The target is a DUF4258 domain-containing protein from the Microgenomates group.

Target sequence: MPRYVYTLHAQLKLKKESAAKLGINKIKIEKIIQYPEALDESEKPVIIAIGKLTETLSLNVPYRKVKDKVRIITFYPARRGRYESKILSGR

Starting antibody Fv, numbered sequentially along each chain: VH: QVQLVESGPALVKPTQTLTLTCSFSGFSLDDDEFIASWIRQPPGKALEWLALITVDDDKYYSSSLKTRLTISKDTSKSQVVLTMTNMDPVDTATYYCARNLIDEEKFIIFTLLWGRGTLVTVSS VL: QPVLTQPPSASGTPGQRVTISCSGSSSNIGSNSVSWYQQVPGTAPKLLIYGNSNRHSGVPDRFSGSKSATSASLAISGLQSEDEADYYCAALDLGGGFDYVFGGGTKLTVL

Modelled complex:
């Protein structure tokens, strides 16, 4: 298991009620990085992991690898389906 | 050993822009834990936080002063820079740069190391 | 007025225990940790306590911190003459954005 490190921006977002209302926590973010439904690698060294948040929403998690760490830059919800189709097919 | 040294001291006229530089030694501004702040203290008065910048270039400003403040860093020079516009005699103070630390598990943010401070005088 | 309220002064005699209070609100001390700083006149502040109660390296164990609800307290037991200084509490305040706020400071006199 890599060590996960969060930017101050990401940590502040996790403290907001909007994150709690959507069930967004570190466990969910880290599982999405480990088992993504899709990856967007077009802007390396930043990679966006995409996974399920709700039946209608995905959670996008921009991160990068620094040495033996995974640094979570931010996270944001998006409509499901759009990114999986584009990113996986753009393989 | 980490050291922080503010530029100055400075004498600034009212309405002018103050630029302060904090030089870091013994610590890389690319470090995952890099966080720096500027804090000021008018003579005989309390400490006042001004601004904060992280390794990720996240920037935060005092709500009361944010329209006058800009914080930036230059990693190649190991410097953090504060700019404060429209200076007024009430802004006369000792200005400190500082290194913050955060415990990410418990979300504890605090000021670990302080520079020696630099006096900024705004002439009447 | 400072967001965090401290008594402007405190005093004690050598060997006594003194406490310095820091009163805030739900948007700062109520939700976020408190740190304490010592400032000897003419010098820069130094970290004493972070995370409500953790002593920074090299700080004597006669310094202790605590927090309850929206208030925090710094206690100094076995008061010594070198403890004469200004003491500041601080906390993150997220009520109106991101503000790292300091208390008004407490001047401790050792009699």
């Amino acid at each position: 298991m890599p060590r996960y490190v969060y930017t101050l921006h990401a940590q502040l977002k996790l403290k907001k009620e909007s994150a709690a209302k959507l069930g967004i926590n570190k466990i969910k973010i880290e599982k999405i990085i480990q088992y993504p439904e899709a990856l967007d690698e077009s802007e390396k060294p930043v990679i966006i992991a995409i996974g399920k948040l709700t039946e209608t929403l995905s959670l996008n998690v921009p991160y990068r690898k620094v040495k033996d760490k995974v640094r979570i830059i931010t996270f944001y919800p998006a409509r499901r389906g759009r990114y999986e189709s584009k990113i996986l097919s753009g393989r | 050993q980490v050291q922080l040294v503010e530029s100055g001291p400075a004498l600034v006229k009212p309405t002018q822009t103050l630029t302060l530089t904090c030089s870091f030694s013994g610590f890389s501004l690319d470090d995952d834990e890099f966080i720096a702040s500027w804090i000021r203290q008018p003579p005989g008065k309390a400490l006042e936080w001004l601004a904060l910048i992280t390794v990720d270039d996240d920037k935060y400003y005092s709500s009361s002063l944010k329209t006058r403040l800009t914080i930036s860093k230059d990693t190649s020079k190991s410097q953090v820079v504060l700019t404060m516009t429209n200076m007024d005699p009430v802004d006369t103070a000792t200005y400190y740069c500082a290194r913050n630390l955060i415990d990410e598990e418990k979300f504890i943010i605090f000021t670990l190391l302080w520079g020696r401070g630099t006096l900024v005088t705004v002439s009447s | 007025q400072p967001v965090l309220t401290q008594p402007p002064s405190a005093s004690g005699t050598p060997g006594q225990r003194v406490t310095i209070s820091c009163s805030g609100s739900s948007s700062n001390i109520g939700s976020n940790s408190v740190s304490w700083y010592q400032q000897v006149p003419g010098t820069a502040p130094k970290l004493l306590i972070y995370g409500n109660s953790n002593r920074h390296s090299g700080v004597p164990d006669r310094f202790s911190g605590s927090k309850s609800a929206t208030s925090a307290s710094l206690a100094i037991s076995g008061l010594q003459s070198e403890d004469e200084a200004d003491y500041y509490c601080a906390a993150l305040d997220l009520g109106g954005g991101f503000d790292y706020v300091f208390g008004g400071g407490t001047k401790l006199t050792v009699l």

All structures here are modeled, and every effect on binding is computed rather than measured.

## Candidate 1

As a result of heavy-chain E104T, predicted affinity is essentially neither gained nor lost. In CDR-H3, E104 packs against target V5 and Q11 and hydrogen-bonds to the Y6 backbone. Threonine keeps only a backbone hydrogen bond to target K26, suggesting that the glutamate side chain is dispensable. The starting design remains the current lead.

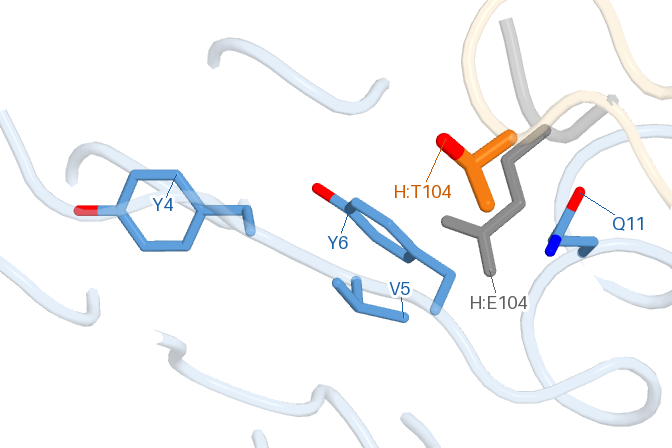
Heavy-chain E104T near target Y4, V5, Y6 and Q11, with the old side chain gray, the new one orange and target residues blue. The close-ups each come from a single predicted structure, whose polar contacts are dashed; the discussion ignores those that don't recur across predictions.

## Candidate 2

Binding after heavy-chain D56N is predicted to be much weaker. In CDR-H2, D56 touches target T7 and forms salt bridges with R64 and R71. The mutant has no reliable pose and is dropped. Asparagine is similar in size but neutral, so the charge probably matters.

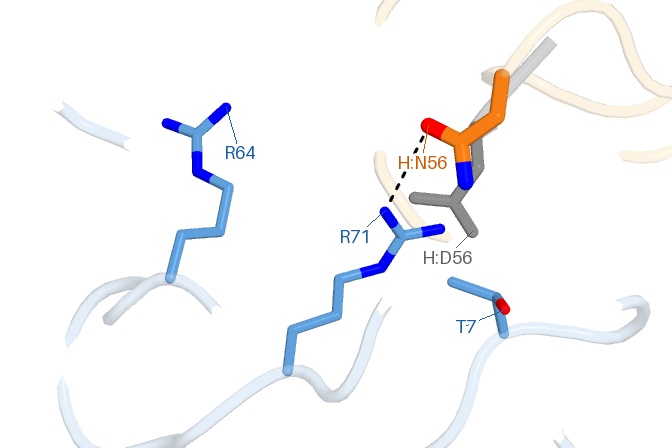
Heavy-chain D56N with target T7, R64 and R71.

## Candidate 3

Heavy-chain I102M/E104T strengthens modeled binding and becomes the current lead. Where I102 only grazes target L8 and Q11, the longer, flexible methionine settles against L8, while T104 makes only glancing contacts. Heavy-chain E33 gains a salt bridge to target K69 and light-chain N32 a hydrogen bond to K15, although heavy-chain D56 leaves T7. Since E104T alone is neutral, methionine is the likelier source of the gain.

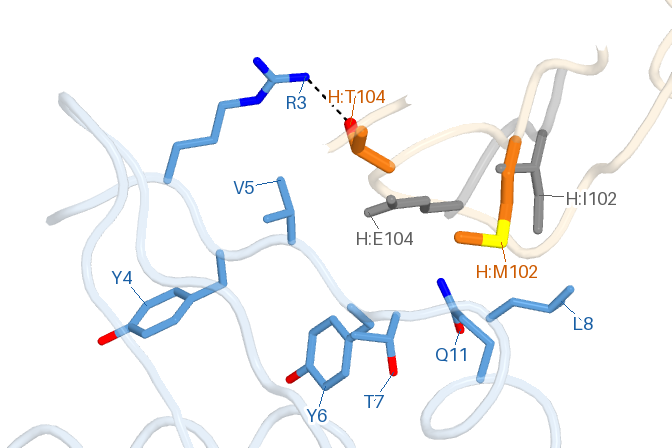
Heavy-chain I102M/E104T with target R3, V5, L8, Q11 and their neighbors.

## Candidate 4

Under heavy-chain D32K with light-chain L94Q, the interface is expected to become far weaker. In the current lead, D32 in CDR-H1 pairs with target K69 and contacts R71, while L94 in CDR-L3 rests on target L12 and K15. Lysine could be repelled by that basic patch, but the mutations are not separated and no dependable pose emerges. Neither is kept.

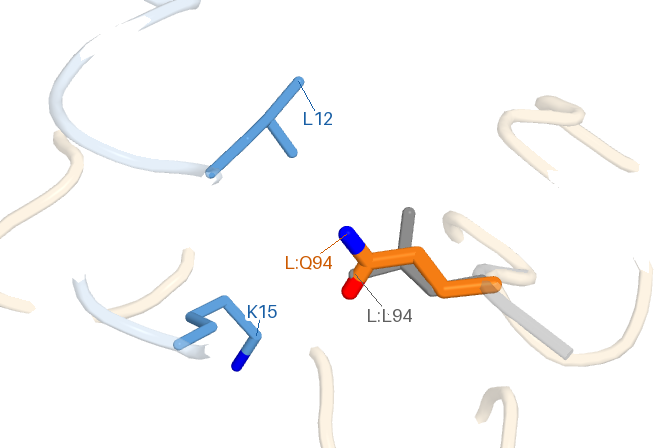
Light-chain L94Q, laid onto the earlier design's pose, with target L12 and K15.

## Candidate 5

With heavy-chain D103I, predicted binding moves upward, and the mutation joins the current lead. This CDR-H3 aspartate only brushes target Q11, and isoleucine makes no lasting contact. The contacts do not explain the gain, though an effect on loop shape is possible.

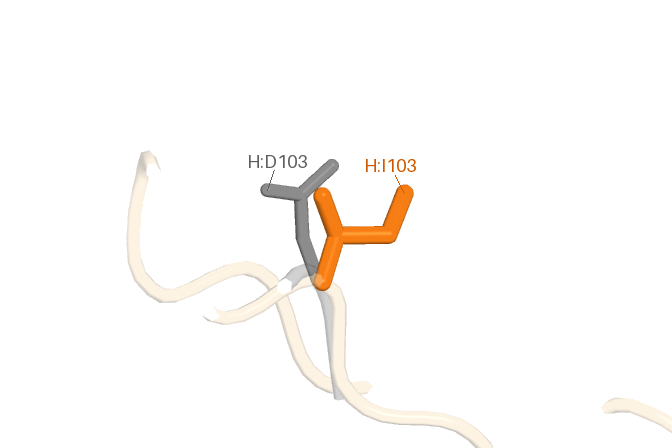
Heavy-chain D103I, with no target residue close enough to be drawn.

## Candidate 6

Computed affinity after heavy-chain L101H/T111I with light-chain S33D/L94G is improved, and all are carried forward. Positions 101, 111 and 33 have no steady hold on the target before or after, and glycine gives up the packing of L94 on target L12 and K15. Heavy-chain L52 now meets target L8, while heavy-chain E33 loses its salt bridge to K69. The binder may seat better around L8, but no single mutation can be credited.

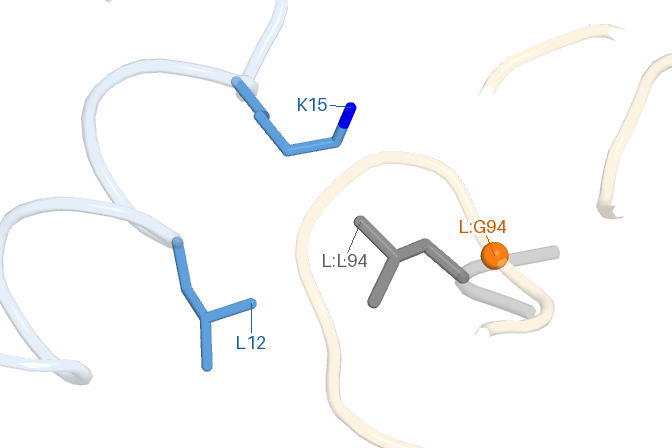
Light-chain L94G with target L12 and K15.

## Candidate 7

As a result of heavy-chain F107W, much of the predicted affinity is lost. From CDR-H3, F107 lies against L8, Q11, L12 and K15 on a target helix. Tryptophan keeps the others but loses L8, as does heavy-chain L52, and heavy-chain T104 loses its backbone hydrogen bonds. New CDR-H2 contacts do not compensate. The larger ring seems to fit this helix poorly, and F107 stays.

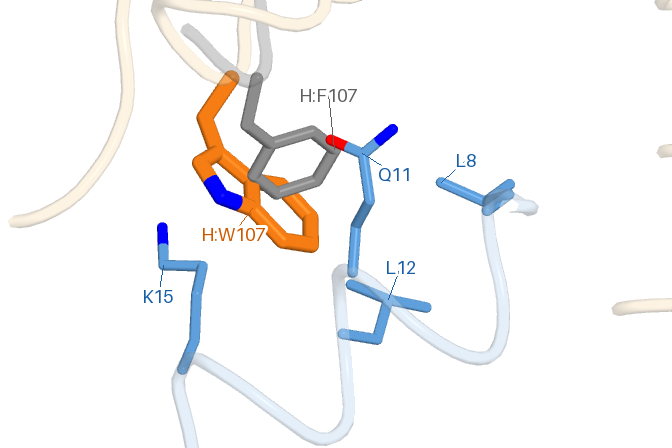
Heavy-chain F107W with target L8, Q11, L12 and K15.

## Candidate 8

Modeled binding after heavy-chain F107P with light-chain Y100W is far weaker, so the current lead stands. Proline touches target Q11 and K15 but neither L8 nor L12, and light-chain position 100 has no steady contact with either side chain. Lost hydrophobic cover is a plausible cause, though Y100W could act indirectly.

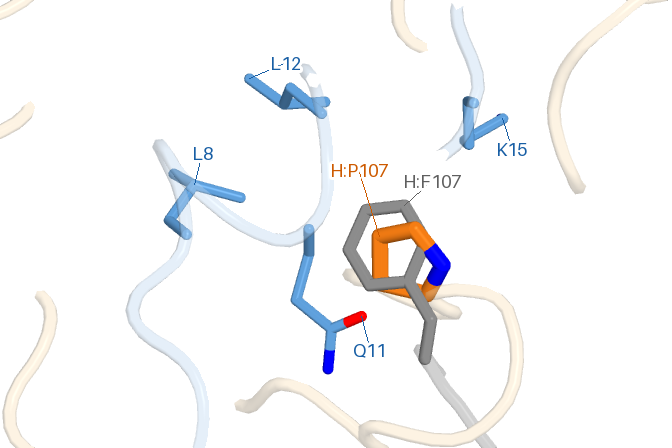
Heavy-chain F107P with target L8, Q11, L12 and K15.

## Candidate 9

Heavy-chain D32E/F107N sharply weakens predicted binding and is set aside. Glutamate retains the contacts with target R71 but, despite its charge, not the K69 salt bridge. N107 trades packing on the helix for hydrogen bonds to target Q11 and K26, and light-chain S31 loses its bond to K15. A small amide is probably a poor partner for leucines, though either mutation may contribute.

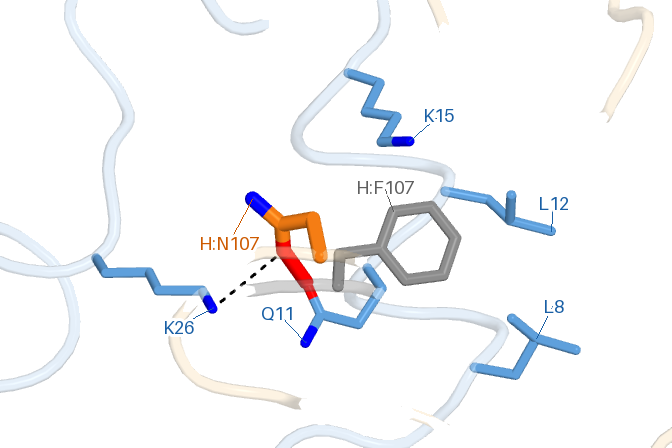
Heavy-chain F107N with target L8, Q11, L12, K15 and K26.

## Candidate 10

Under heavy-chain T104E/F107L with light-chain G95S/G96L, the modeled interface becomes much weaker, and none is retained. E104 adds a salt bridge to target R3, and heavy-chain D56 gains one to R64. However, L107 reaches only target L12 and K15, heavy-chain L52 leaves L8, and the light-chain replacements lose the glycines' faint contacts around K15 and K16. The added salt bridges apparently cannot offset these losses.

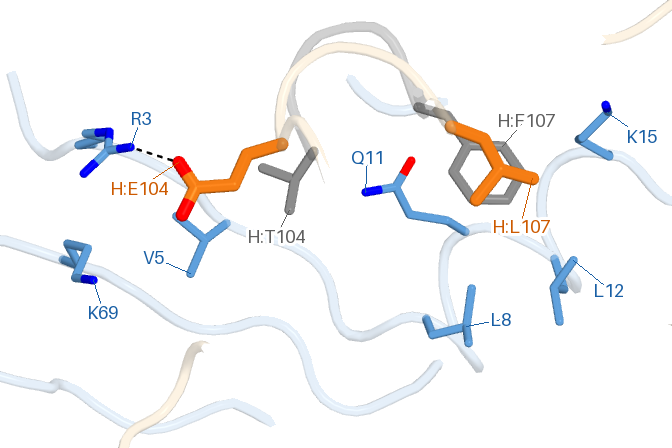
Heavy-chain T104E/F107L with target R3, V5, L8, Q11, L12, K15 and K69.

## Candidate 11

With heavy-chain D32S/M102Y, predicted binding moves steeply downward, leaving the current lead in place. Serine loses the salt bridge to target K69 and scarcely reaches R71. Tyrosine preserves methionine's packing on target L8 and Q11 and adds a hydrogen bond to Q11, yet heavy-chain L52 and T54 both lose L8. Either the missing charge or the bulkier ring could be responsible.

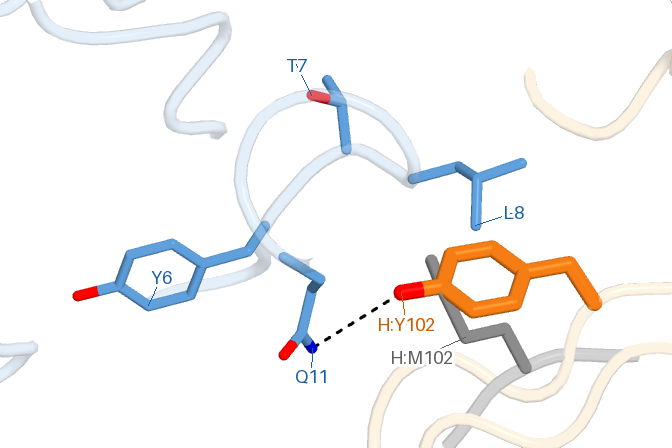
Heavy-chain M102Y with target Y6, T7, L8 and Q11.

## Candidate 12

Expected affinity after heavy-chain M102D/E105D with light-chain S31R/G96S is greatly reduced, and the set is discarded. No trustworthy pose results, so explanations rest on the old contacts. D102 would place a charge against target L8, the shorter D105 might miss the salt bridge to target R3, and R31 would put a positive charge where serine bonds to target K15. G96 has only marginal contacts to lose.

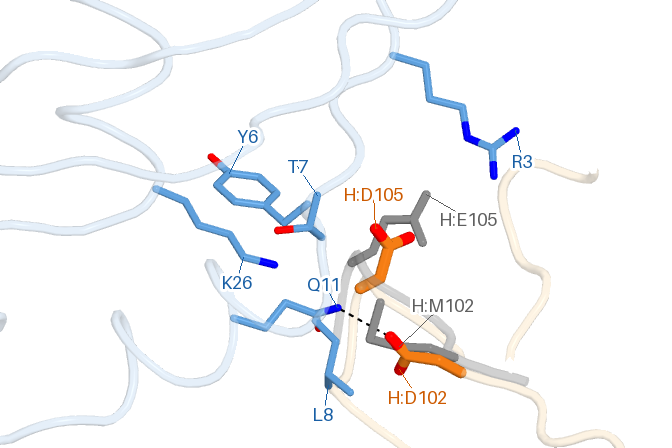
Heavy-chain M102D/E105D with target R3, Y6, T7, L8, Q11 and K26.

## Candidate 13

As a result of heavy-chain D32K with light-chain G97I, predicted affinity is lost, and the current lead is unchanged. K32 keeps the contacts with target R71 and adds packing on V66, but loses the K69 salt bridge and approaches the like-charged R64. Heavy-chain E33 pairs with K69 instead. Light-chain position 97 merely skims target L12 before and after, making the charge reversal the likelier cause.

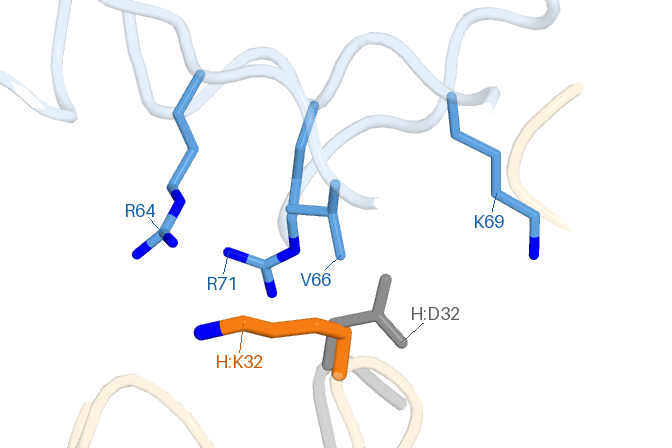
Heavy-chain D32K with target R64, V66, K69 and R71.

## Candidate 14

Binding after heavy-chain F107Y is computed to be much weaker, so phenylalanine is kept. Tyrosine packs on target Q11, L14 and K15 but leaves L8 and L12. Heavy-chain L52 also loses L8, and backbone hydrogen bonds to target R71 and Q11 disappear, despite added packing elsewhere. Even one hydroxyl appears enough to displace the ring.

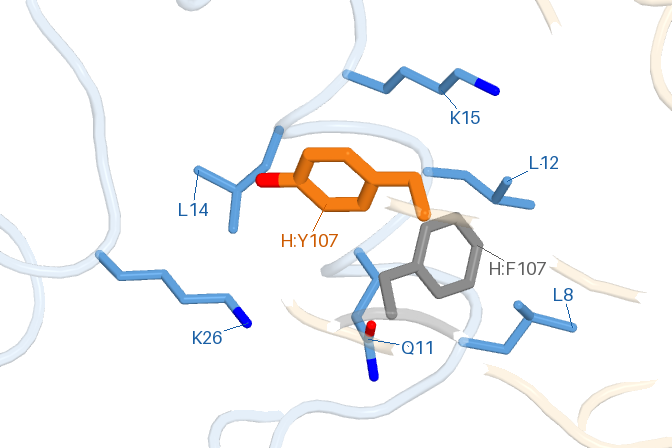
Heavy-chain F107Y with target L8, Q11, L12, L14, K15 and K26.

## Candidate 15

Heavy-chain I103D/T104E/I111T with light-chain G94L weakens predicted binding and is not adopted. These reversions to the starting residues give E104 salt bridges to target R3 and K69 and restore L94 packing on L12 and K15. Positions 103 and 111 make no steady contact, while T104's backbone hydrogen bonds and heavy-chain L52's packing on target L8 vanish. The decline fits the earlier benefit of D103I, although the reversions are not separated.

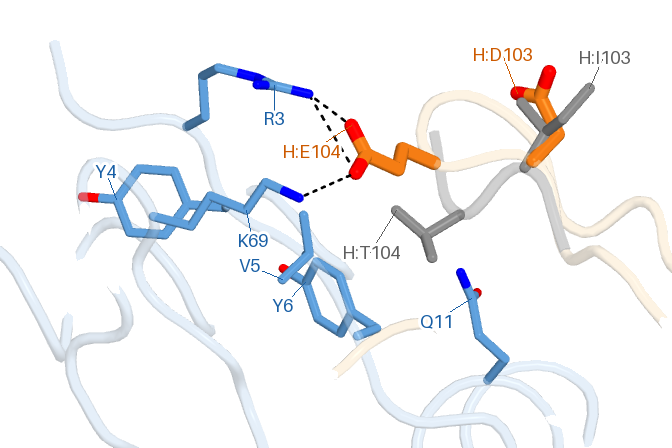
Heavy-chain I103D/T104E with target R3, Y4, V5, Y6, Q11 and K69.

## What the predictions favor

The best design is candidate 6, which carries heavy-chain L101H/I102M/D103I/E104T/T111I and light-chain S33D/L94G. It is predicted to bind far better than the starting design, with a confidently modeled interface.

Final sequence: VH: QVQLVESGPALVKPTQTLTLTCSFSGFSLDDDEFIASWIRQPPGKALEWLALITVDDDKYYSSSLKTRLTISKDTSKSQVVLTMTNMDPVDTATYYCARNHMITEKFIIFILLWGRGTLVTVSS VL: QPVLTQPPSASGTPGQRVTISCSGSSSNIGSNDVSWYQQVPGTAPKLLIYGNSNRHSGVPDRFSGSKSATSASLAISGLQSEDEADYYCAALDGGGGFDYVFGGGTKLTVL

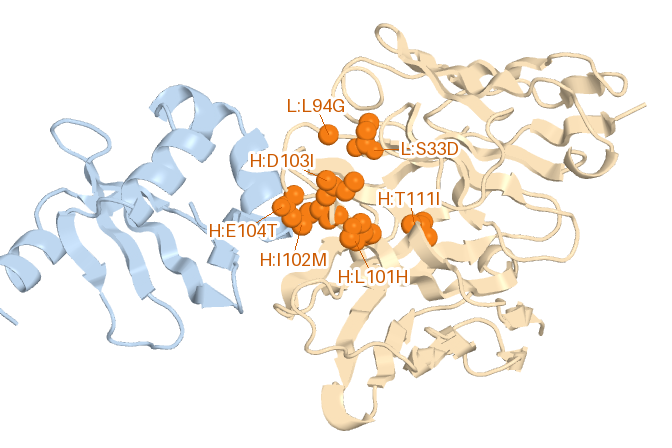
The whole final complex, with the target pale blue, the binder pale orange and side chains that differ from the start as orange spheres.

The predictions favor close, largely hydrophobic cover of target L8 and L12, supplied by heavy-chain L52, T54, Y60, M102, F107 and I109 and light-chain F98. Position 107 appears to need phenylalanine: every replacement loses L8, and tryptophan and tyrosine are each very costly alone. Methionine suits heavy-chain 102, and isoleucine is preferred to aspartate at 103 despite making no steady contact.

The target's basic strand residues favor acidic partners, with heavy-chain D56 facing R71, D32 facing K69 and E105 facing R3. The evidence is clearest for D56, the only one mutated alone. Heavy-chain T104 adds backbone hydrogen bonds to target Q11 and K26, and the polar light-chain S31 and N32 bond to K15.

The models argue against removing or reversing those negative charges, altering the ring at heavy-chain 107, or accepting extra salt bridges at the expense of packing around target L8.